# Side-chain substitutions in a peroxiredoxin minibinder

The target is a peroxiredoxin from Gammaproteobacteria, possibly a single domain of it. The binding site spans a helical face, neighbouring strands and loops, and the start of the chain.

Target sequence: MTERLLIVVNNSNPHNPCEIVEPIYNATVAAAMDYHVELIFSGSSGEILVKGVAESILTLKEDKTVYQLIQEAHETGVQIKATKHLTLRWGEELIPEVDDIVGAGYVISEVMGNSTETLCY

Starting minibinder, 93 residues: GLEEIYQLIAKRAFELAREKFEIFKKHGLEMVETALPLAIYLTAKKAMMQIEEELEDPEEKEDVRRIDEKMFQRLMKELEKLFEKKIAEAKAQ

Co-folded model of the target and the binder:
């Protein structure tokens, strides 16, 4: 049985590296322990997935961009997802690491599911 | 009994923690405040799931399910000590 972790990022300021990096680092930690990890961005936090945005934001503790952290998370196996409202706002200009576009119903169903643990940011 | 199953779980959790420590350190263990508690929690849960799956005796599997919150917190405290020791050793090098 594969362990699962859902991380929902809805209320983190995408231009504040102190806020936006925490769910990304935690997703990578969980994926490194071979958990099946879904990292879902919604609300204003989803701007971080728009092409060009994460590239322009440096992390405070490392010499890398937030985009590099997202790439590392994805390479470690994190499934990166965006809600449909992000595509309505931003069109098809999301980074290629976005693995799926999901509706709010999917997010609610996963959060309320019995077999998934959830972290919210 | 239950203590014997706990010891199997604890042994597995320590093995996982030692195996994965360098990967955790590389990917954020010291970068964000919650990474260490998350690594500890996920390690403990994975050890429990692996032991439950590997046991063949249904009564022993049920003993894994009987690990209560007090025993789980005991495991997490033991893992915390291991992770903190590993972190301190890494900084001394």
């Amino acid at each position: 049985m594969t362990e699962r972790l859902l991380i929902v990022v809805n209320n983190s300021n995408p231009h504040n590296p102190c806020e936006i990096v925490e769910p990304i680092y935690n997703a990578t930690v969980a994926a490194a322990m071979d958990y099946h990890v879904e990292l879902i961005f919604s609300g204003s936090s989803g701007e971080i997935l728009v092409k060009g945005v994460a590239e322009s934001i440096l992390t405070l503790k490392e010499d890398k961009t937030v985009y590099q952290l997202i790439q590392e998370a994805h390479e470690t196996g994190v499934q990166i997802k965006a809600t449909k409202h992000l595509t309505l706002r931003w069109g098809e200009e999301l980074i290629p690491e976005v693995d799926d576009i999901v509706g709010a119903g999917y997010v609610i169903s996963e959060v309320m599911g019995n077999s998934t643990e959830t972290l919210c940011y | 009994g239950l203590e014997e199953i706990y010891q199997l779980i604890a042994k597995r959790a320590f093995e996982l923690a030692r195996e994965k420590f360098e990967i955790f350190k590389k990917h954020g263990l010291e970068m964000v405040e919650t990474a260490l508690p998350l690594a500890i929690y996920l390690t403990a849960k994975k050890a429990m799931m692996q032991i439950e799956e590997e046991l063949e005796d249904p009564e022993e599997k049920e003993d894994v399910r009987r690990i209560d919150e007090k025993m789980f917190q005991r495991l997490m405290k033991e893992l915390e000590k291991l992770f903190e020791k590993k972190i301190a050793e890494a900084k001394a090098q």

Structures and changes in binding alike come from a computer model's assessment of each variant, and none is measured. Each trial alters the best binder so far, called the parent.

## Trial 1

What happens on changing valine 32 to alanine, threonine 43 to serine and lysine 45 to arginine?

Result: The variant ranks lower. Ala32 keeps valine's contact with target Tyr25 but loses Glu22. Ser43 only grazes target Met33, which threonine rested against, and Arg45 stays marginal. Binder Met31 also loses its hold on target Lys61 and Glu62. No single substitution can be blamed.

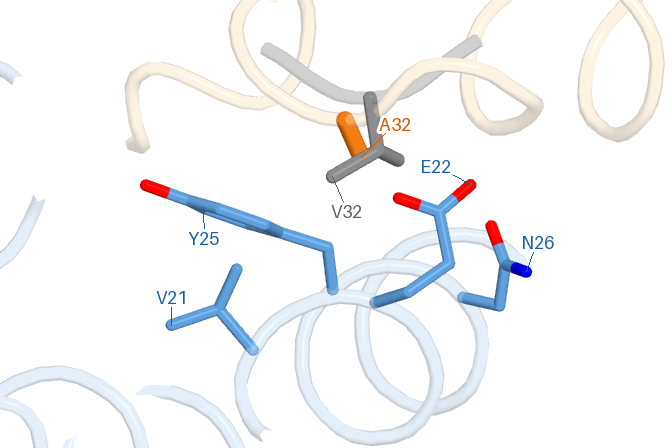
Valine 32 to alanine, with the old side chain gray, the new one orange, and target residues including Glu22 and Tyr25 blue. Throughout, dashed lines are the polar contacts of just the one model drawn; the text follows the consensus of the predictions, so the two can differ.

## Trial 2

What does leucine 42 to serine do?

Result: Binding is predicted to be far weaker. Leu42 lies against target Ala30 and Tyr35, and with serine the model cannot place the binder reliably. A small polar side chain probably leaves this hydrophobic patch unfilled.

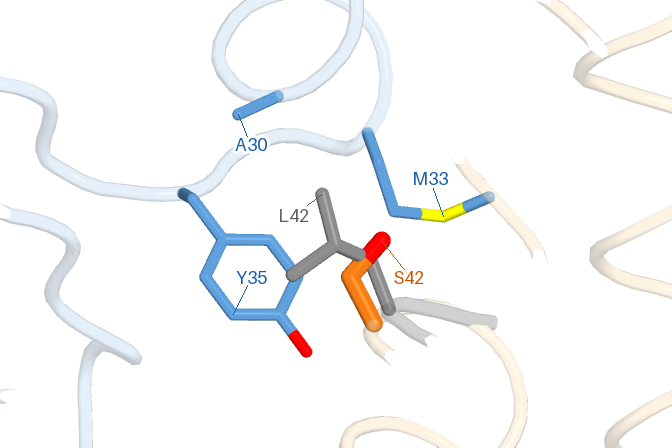
Leucine 42 to serine, laid onto the parent's pose near target Ala30, Met33 and Tyr35.

## Trial 3

How do methionine 31 to glutamate, valine 32 to tyrosine and alanine 39 to tyrosine fare together?

Result: They rank lower. In the parent, Met31 and Val32 flank target Tyr25, and Ala39 brushes target Val29. The variant's placement is uncertain, so crowding by the new rings and the added charge are only possible explanations.

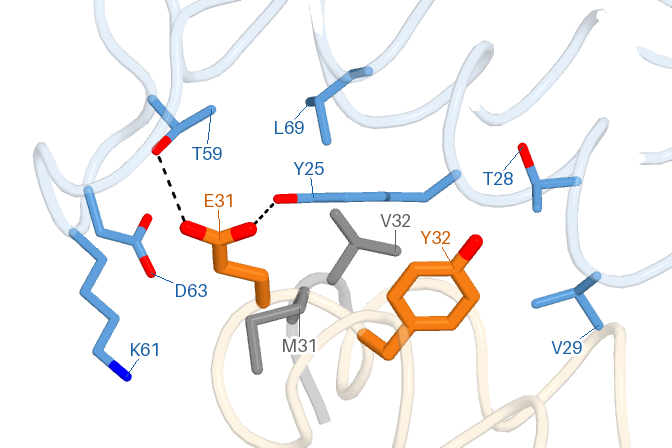
Methionine 31 to glutamate and valine 32 to tyrosine, near target Tyr25, Val29 and Lys61.

## Trial 4

What follows from alanine 35 to tyrosine?

Result: The design ranks far lower. Ala35 lightly touches target Asn26 and Val29, and the variant has no dependable docked position. Light contact need not mean spare room: a ring probably does not fit against this target helix.

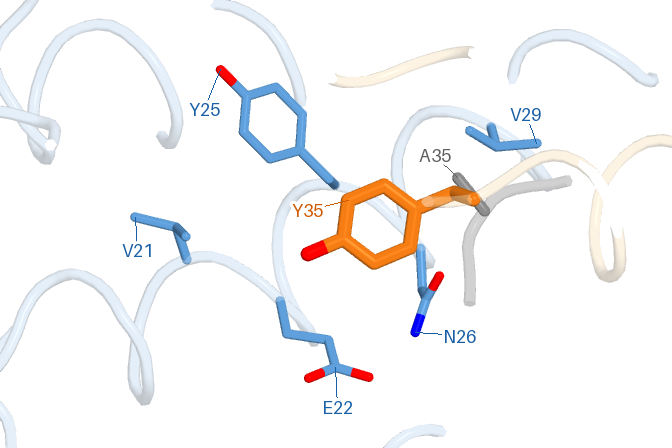
Alanine 35 to tyrosine, beside target Tyr25, Asn26 and Val29.

## Trial 5

What is the effect of glycine 28 to tyrosine?

Result: Predicted binding weakens sharply. Gly28 sits in the loop between the binder's first two helices, just reaching target Tyr25. With tyrosine the arrangement of the complex is uncertain. Glycine permits backbone angles that other residues resist, so this turn may depend on it.

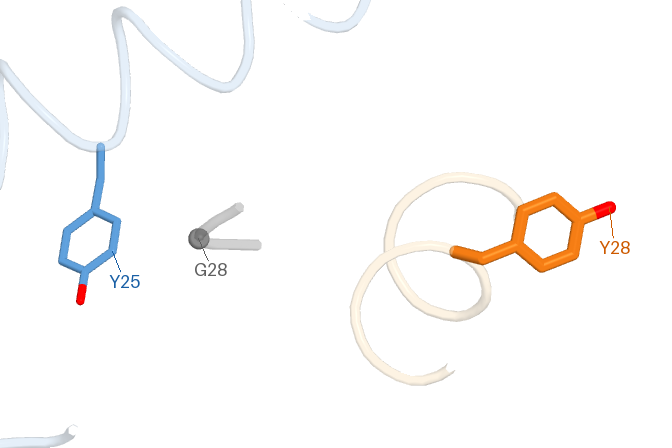
Glycine 28 to tyrosine, laid onto the parent's pose beside target Tyr25.

## Trial 6

How does leucine 42 to arginine compare with the parent?

Result: It ranks far lower. The model finds no convincing complex to replace the one with leucine against target Ala30 and Tyr35. Both a short polar residue and a long charged one fare poorly here, suggesting a need for a well-fitted nonpolar group.

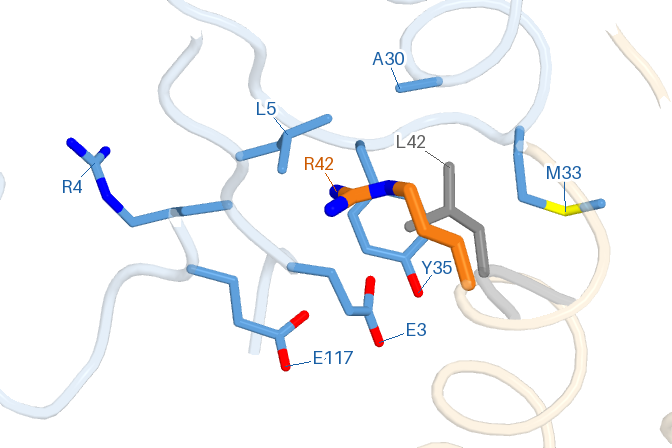
Leucine 42 to arginine, laid onto the parent's pose near target Ala30, Tyr35 and Glu117.

## Trial 7

What comes of leucine 38 to arginine?

Result: The variant is predicted to bind far more weakly. Leu38 nestles between target Asn26 and Leu119, bridging a helix and a strand. Arginine leaves the docking unresolved, plausibly because enclosing a charge there costs it favorable contact with water.

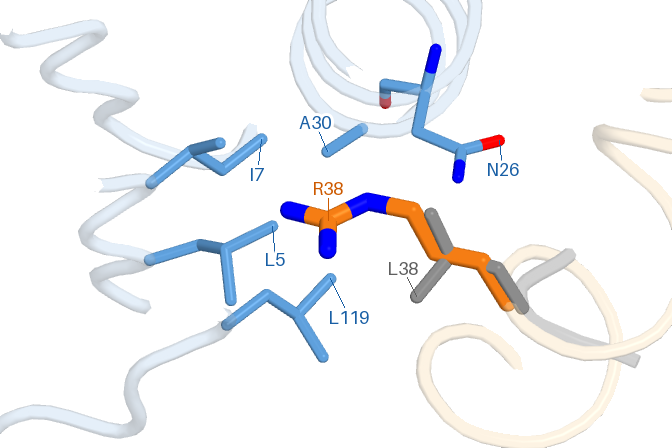
Leucine 38 to arginine, laid onto the parent's pose near target Asn26 and Leu119.

## Trial 8

What does valine 32 to alanine do alone?

Result: The ranking is about the same, and the parent stays. Alanine still touches target Glu22 and Tyr25. The backbones of binder Glu33 and Thr34 gain hydrogen bonds to target Glu22, while Met31 loses its bond to target Lys61. Trial 1's decline therefore probably involves its other substitutions, alone or in combination.

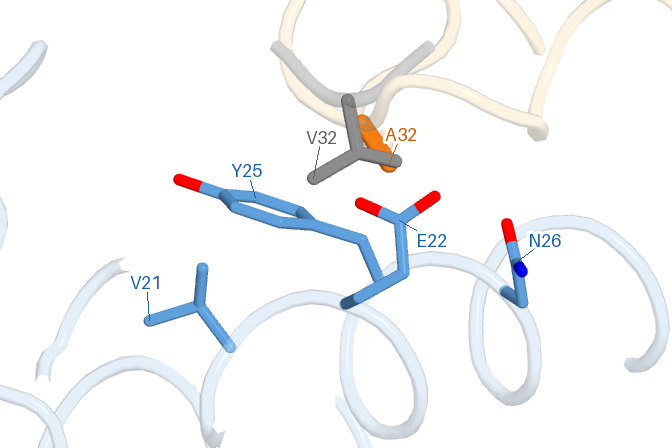
Valine 32 to alanine, beside target Glu22 and Tyr25.

## Trial 9

What happens with methionine 31 to alanine?

Result: The variant is predicted to bind far more tightly and becomes the parent. Ala31 retains contact with target Tyr25 but gives up Lys61 and Glu62. Binder Glu30 now lies against target Tyr25 and hydrogen-bonds to it, and the backbone of binder His27 bonds to target Lys64. Meanwhile binder Val32 loses its contacts and Thr34 its bond to target Glu22. The gain seems to come from this end of the binder settling differently.

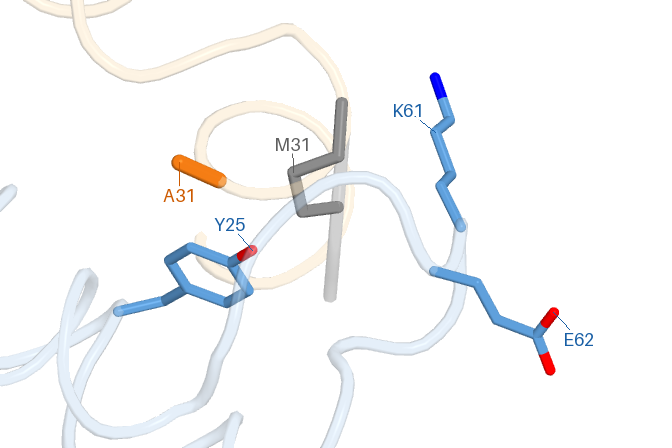
Methionine 31 to alanine, near target Tyr25, Lys61 and Glu62.

## Trial 10

How do isoleucine 23 to threonine, glutamate 30 to aspartate and alanine 35 to methionine combine?

Result: The combination ranks far lower. Glu30 hydrogen-bonds to target Tyr25 and the backbone of Leu60 and Lys61. Aspartate, one carbon shorter, loses these bonds yet stays near the like charge of target Asp63. Met35 trades target Asn26 for Thr28, and position 23 remains peripheral. Lost reach at position 30 is a plausible cause, though not isolated.

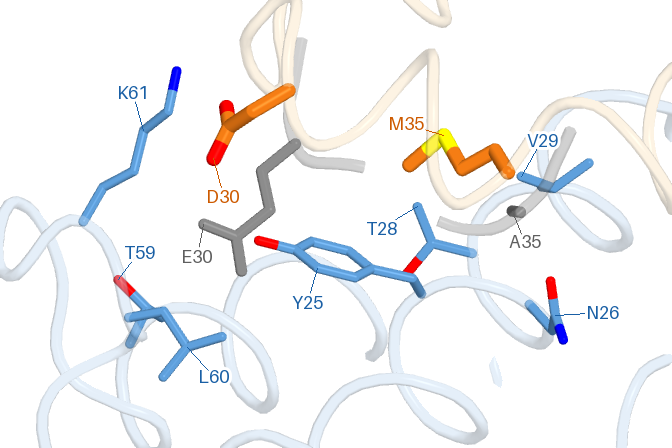
Glutamate 30 to aspartate and alanine 35 to methionine, near target Tyr25, Asn26, Leu60 and Lys61.

## Trial 11

What is the outcome of tyrosine 41 to arginine?

Result: Predicted binding is essentially unchanged, so tyrosine stays. Its hydrogen bond to target Glu117 becomes a salt bridge, and binder Lys45 pairs with that glutamate too. Either polar partner appears adequate, perhaps because water competes for the charges.

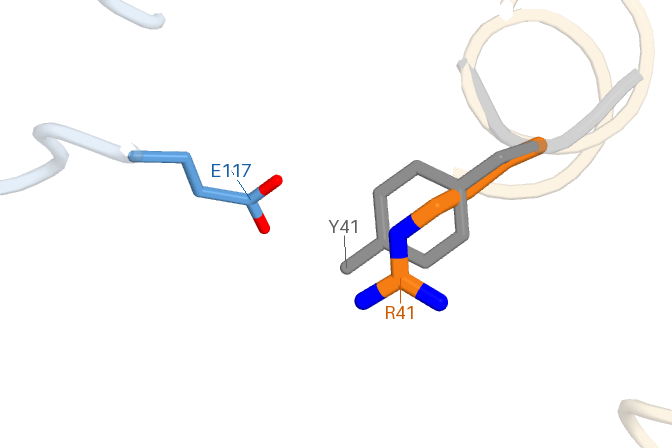
Tyrosine 41 to arginine, beside target Glu117.

## Trial 12

What follows from lysine 20 to glutamate, leucine 38 to valine and leucine 42 to methionine?

Result: The design falls far lower in rank. The parent's Lys20 forms a salt bridge with target Asp34, which glutamate would be expected to repel. Valine shortens the side chain facing target Leu119, and methionine reshapes the one facing target Tyr35. With no trustworthy model of the complex, these effects cannot be separated.

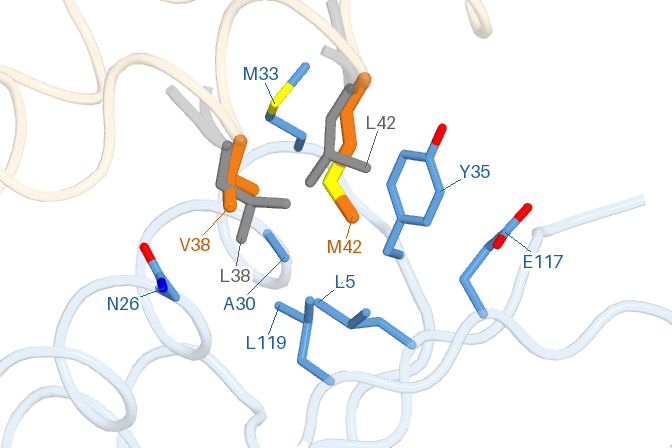
Leucine 42 to methionine and leucine 38 to valine, near target Asn26, Ala30, Tyr35 and Leu119.

## Trial 13

What about lysine 20 to valine, glutamate 30 to histidine and leucine 42 to phenylalanine?

Result: Far weaker binding is predicted. Valine cannot make Lys20's salt bridge, histidine is unlikely to reproduce Glu30's hydrogen bonds, and phenylalanine adds bulk by target Ala30 and Tyr35. The binder's position is again uncertain, and any of these could contribute.

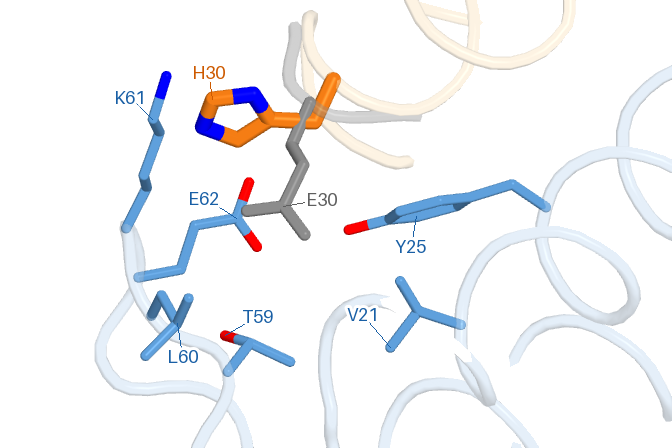
Glutamate 30 to histidine, near target Tyr25, Leu60 and Lys61.

## Trial 14

How does the parent respond to alanine 31 to methionine, alanine 35 to serine and methionine 49 to isoleucine?

Result: The variant ranks higher, and all three substitutions carry forward. Ser35 stays compact while adding hydrogen bonds to the side chain and backbone of target Asn26. Met31 covers target Thr28 and Val29 as well as Tyr25, and Ile49 keeps the contact with target Glu3. The credit cannot be divided. Methionine now sits differently than at the start, so trial 9 probably reflects placement more than a need for a small residue.

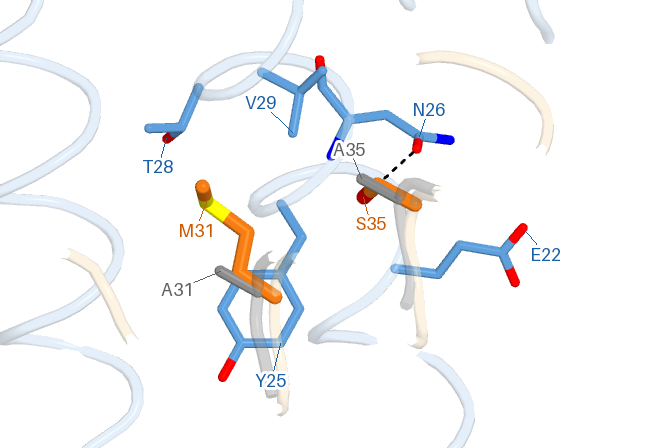
Alanine 35 to serine and alanine 31 to methionine, beside target Tyr25, Asn26, Thr28 and Val29.

## Trial 15

What does glutamate 53 to lysine do?

Result: This variant is predicted to bind more tightly and becomes the parent. Neither side chain touches the target consistently, so direct contacts do not explain the gain. Elsewhere, binder Tyr41 settles against target Glu117, Lys45 forms a salt bridge with it, and Met48 reaches target Met1. The charge reversal may suit this acidic region from a distance.

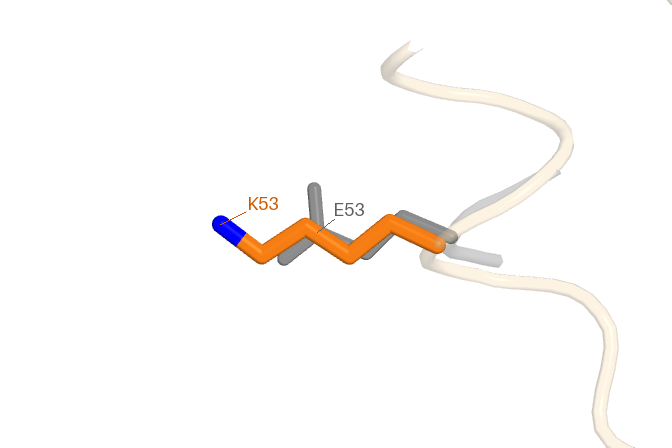
Glutamate 53 to lysine, with no target residue close enough to be drawn.

## Trial 16

What is the effect of glutamate 30 to arginine, lysine 46 to asparagine and glutamate 52 to aspartate?

Result: Together they rank far lower. Arg30 loses glutamate's hydrogen bonds and brings positive charge near target Lys61. Asn46 still hydrogen-bonds to target Met33 and Tyr35 but gives up the salt bridge to Glu3. Asp52 loses a faint contact with target Met1. The changes at 30 and 46 seem the likelier causes.

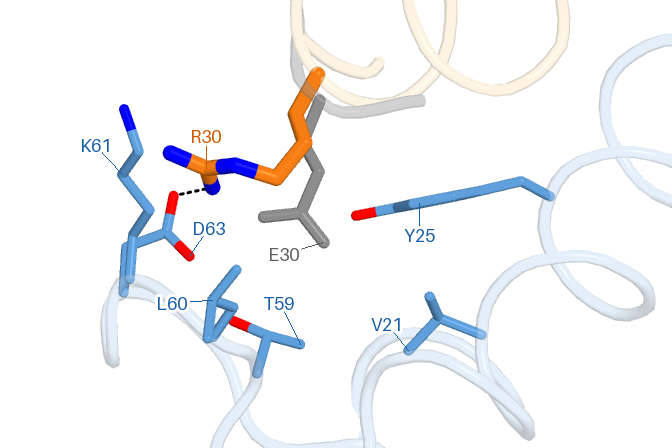
Glutamate 30 to arginine, near target Tyr25, Lys61 and Asp63.

## Trial 17

How do histidine 27 to aspartate, methionine 31 to valine and threonine 43 to alanine fare?

Result: The predicted complex is far weaker. His27 rests on target Thr28 and hydrogen-bonds to Glu72, which aspartate would probably repel. Valine lacks methionine's reach across the target helix, while Thr43 only skims target Met33. The variant docks too uncertainly to confirm any cause.

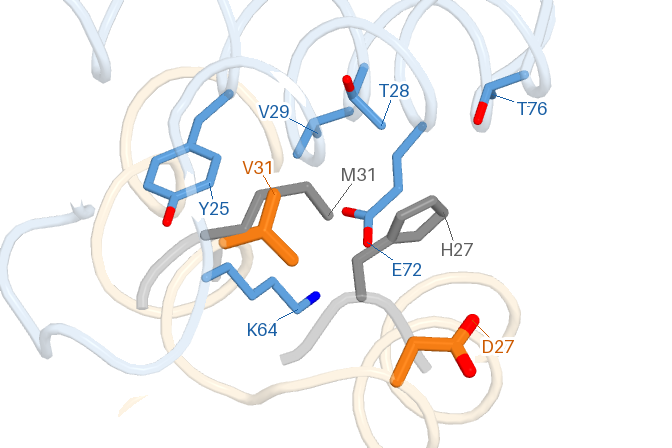
Methionine 31 to valine and histidine 27 to aspartate, near target Tyr25, Thr28 and Glu72.

## Trial 18

What comes of glutamate 30 to serine, methionine 31 to phenylalanine and isoleucine 49 to valine?

Result: The variant ranks lower. Phe31 covers the same target residues as methionine, but Ser30 exchanges glutamate's network for contact with target Glu62. Val49 loses target Met1 and scarcely reaches Glu3. Binder His27 also loses target Thr28 and Glu72. The shortened side chains may be responsible, though phenylalanine is not cleared.

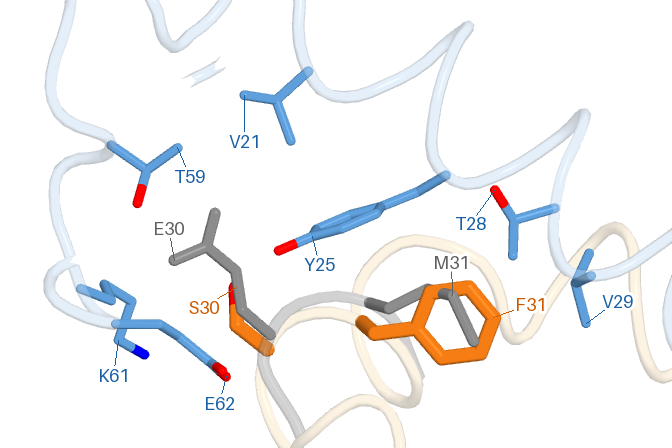
Glutamate 30 to serine and methionine 31 to phenylalanine, near target Tyr25, Val29, Lys61 and Glu62.

## Trial 19

What happens with alanine 39 to glycine, lysine 46 to glutamine and isoleucine 49 to valine?

Result: The design is predicted to bind far more weakly. Gln46 keeps only the hydrogen bond to target Met33's backbone, losing Glu3 and Tyr35. Val49 makes no lasting contact, and binder Tyr41 parts from target Glu117. Gly39 stays marginal and may destabilize its helix. This end of the interface appears to loosen through some mix of these changes.

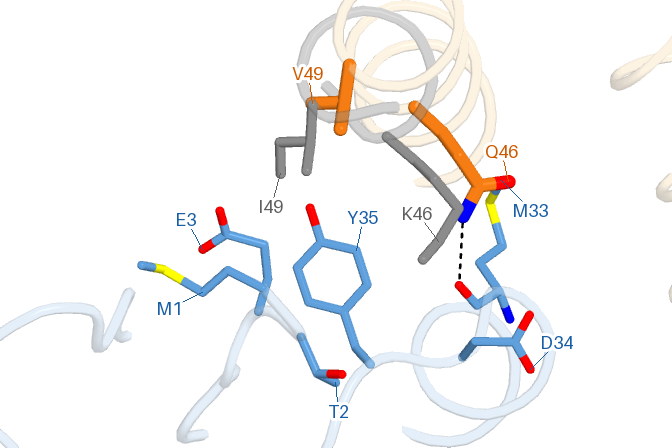
Lysine 46 to glutamine and isoleucine 49 to valine, near target Met1, Glu3, Met33 and Tyr35.

## The best design and what the target favors

The best design comes from trial 15. It ranks far higher than the start and has a confidently predicted interface. Its net substitutions are alanine 35 to serine, methionine 49 to isoleucine and glutamate 53 to lysine.

Final sequence: GLEEIYQLIAKRAFELAREKFEIFKKHGLEMVETSLPLAIYLTAKKAMIQIEKELEDPEEKEDVRRIDEKMFQRLMKELEKLFEKKIAEAKAQ

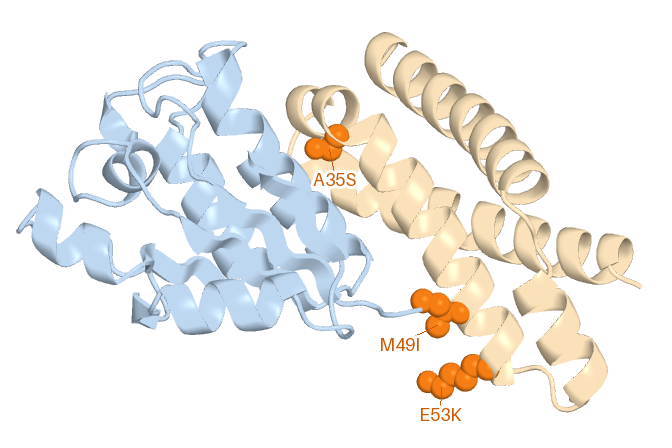
The final complex, with the target pale blue, the binder pale orange and side chains that differ from the start as orange spheres.

The predictions favor a nonpolar center. Binder Leu38 meets target Asn26 and Leu119, and Leu42 meets target Ala30 and Tyr35. Binder Phe24, never varied, covers target Val29, Ala32 and Met33, with Met31 nearby on the same target helix. Binder position 35 appears to need a small residue, with serine able to hydrogen-bond to target Asn26.

Around this center, the predictions favor polar side chains with the right reach, although much of that evidence comes from combined substitutions. Binder Glu30 bonds to target Tyr25 and the Leu60–Lys61 backbone. Binder Lys20, His27 and Lys46 meet the acidic target residues Asp34, Glu72 and Glu3, respectively. Target Glu117 pairs with binder Lys45 and accepts tyrosine or arginine at binder position 41. Beyond these, binder Ile49 covers the start of the target chain, and lysine is preferred to glutamate at binder position 53.

In the binder, the predictions argue most directly against serine or arginine at 42, arginine at 38, and tyrosine at 28 or 35. More tentatively, they argue against replacing Glu30, shortening Ile49, or removing the positive charge at 20 or 46.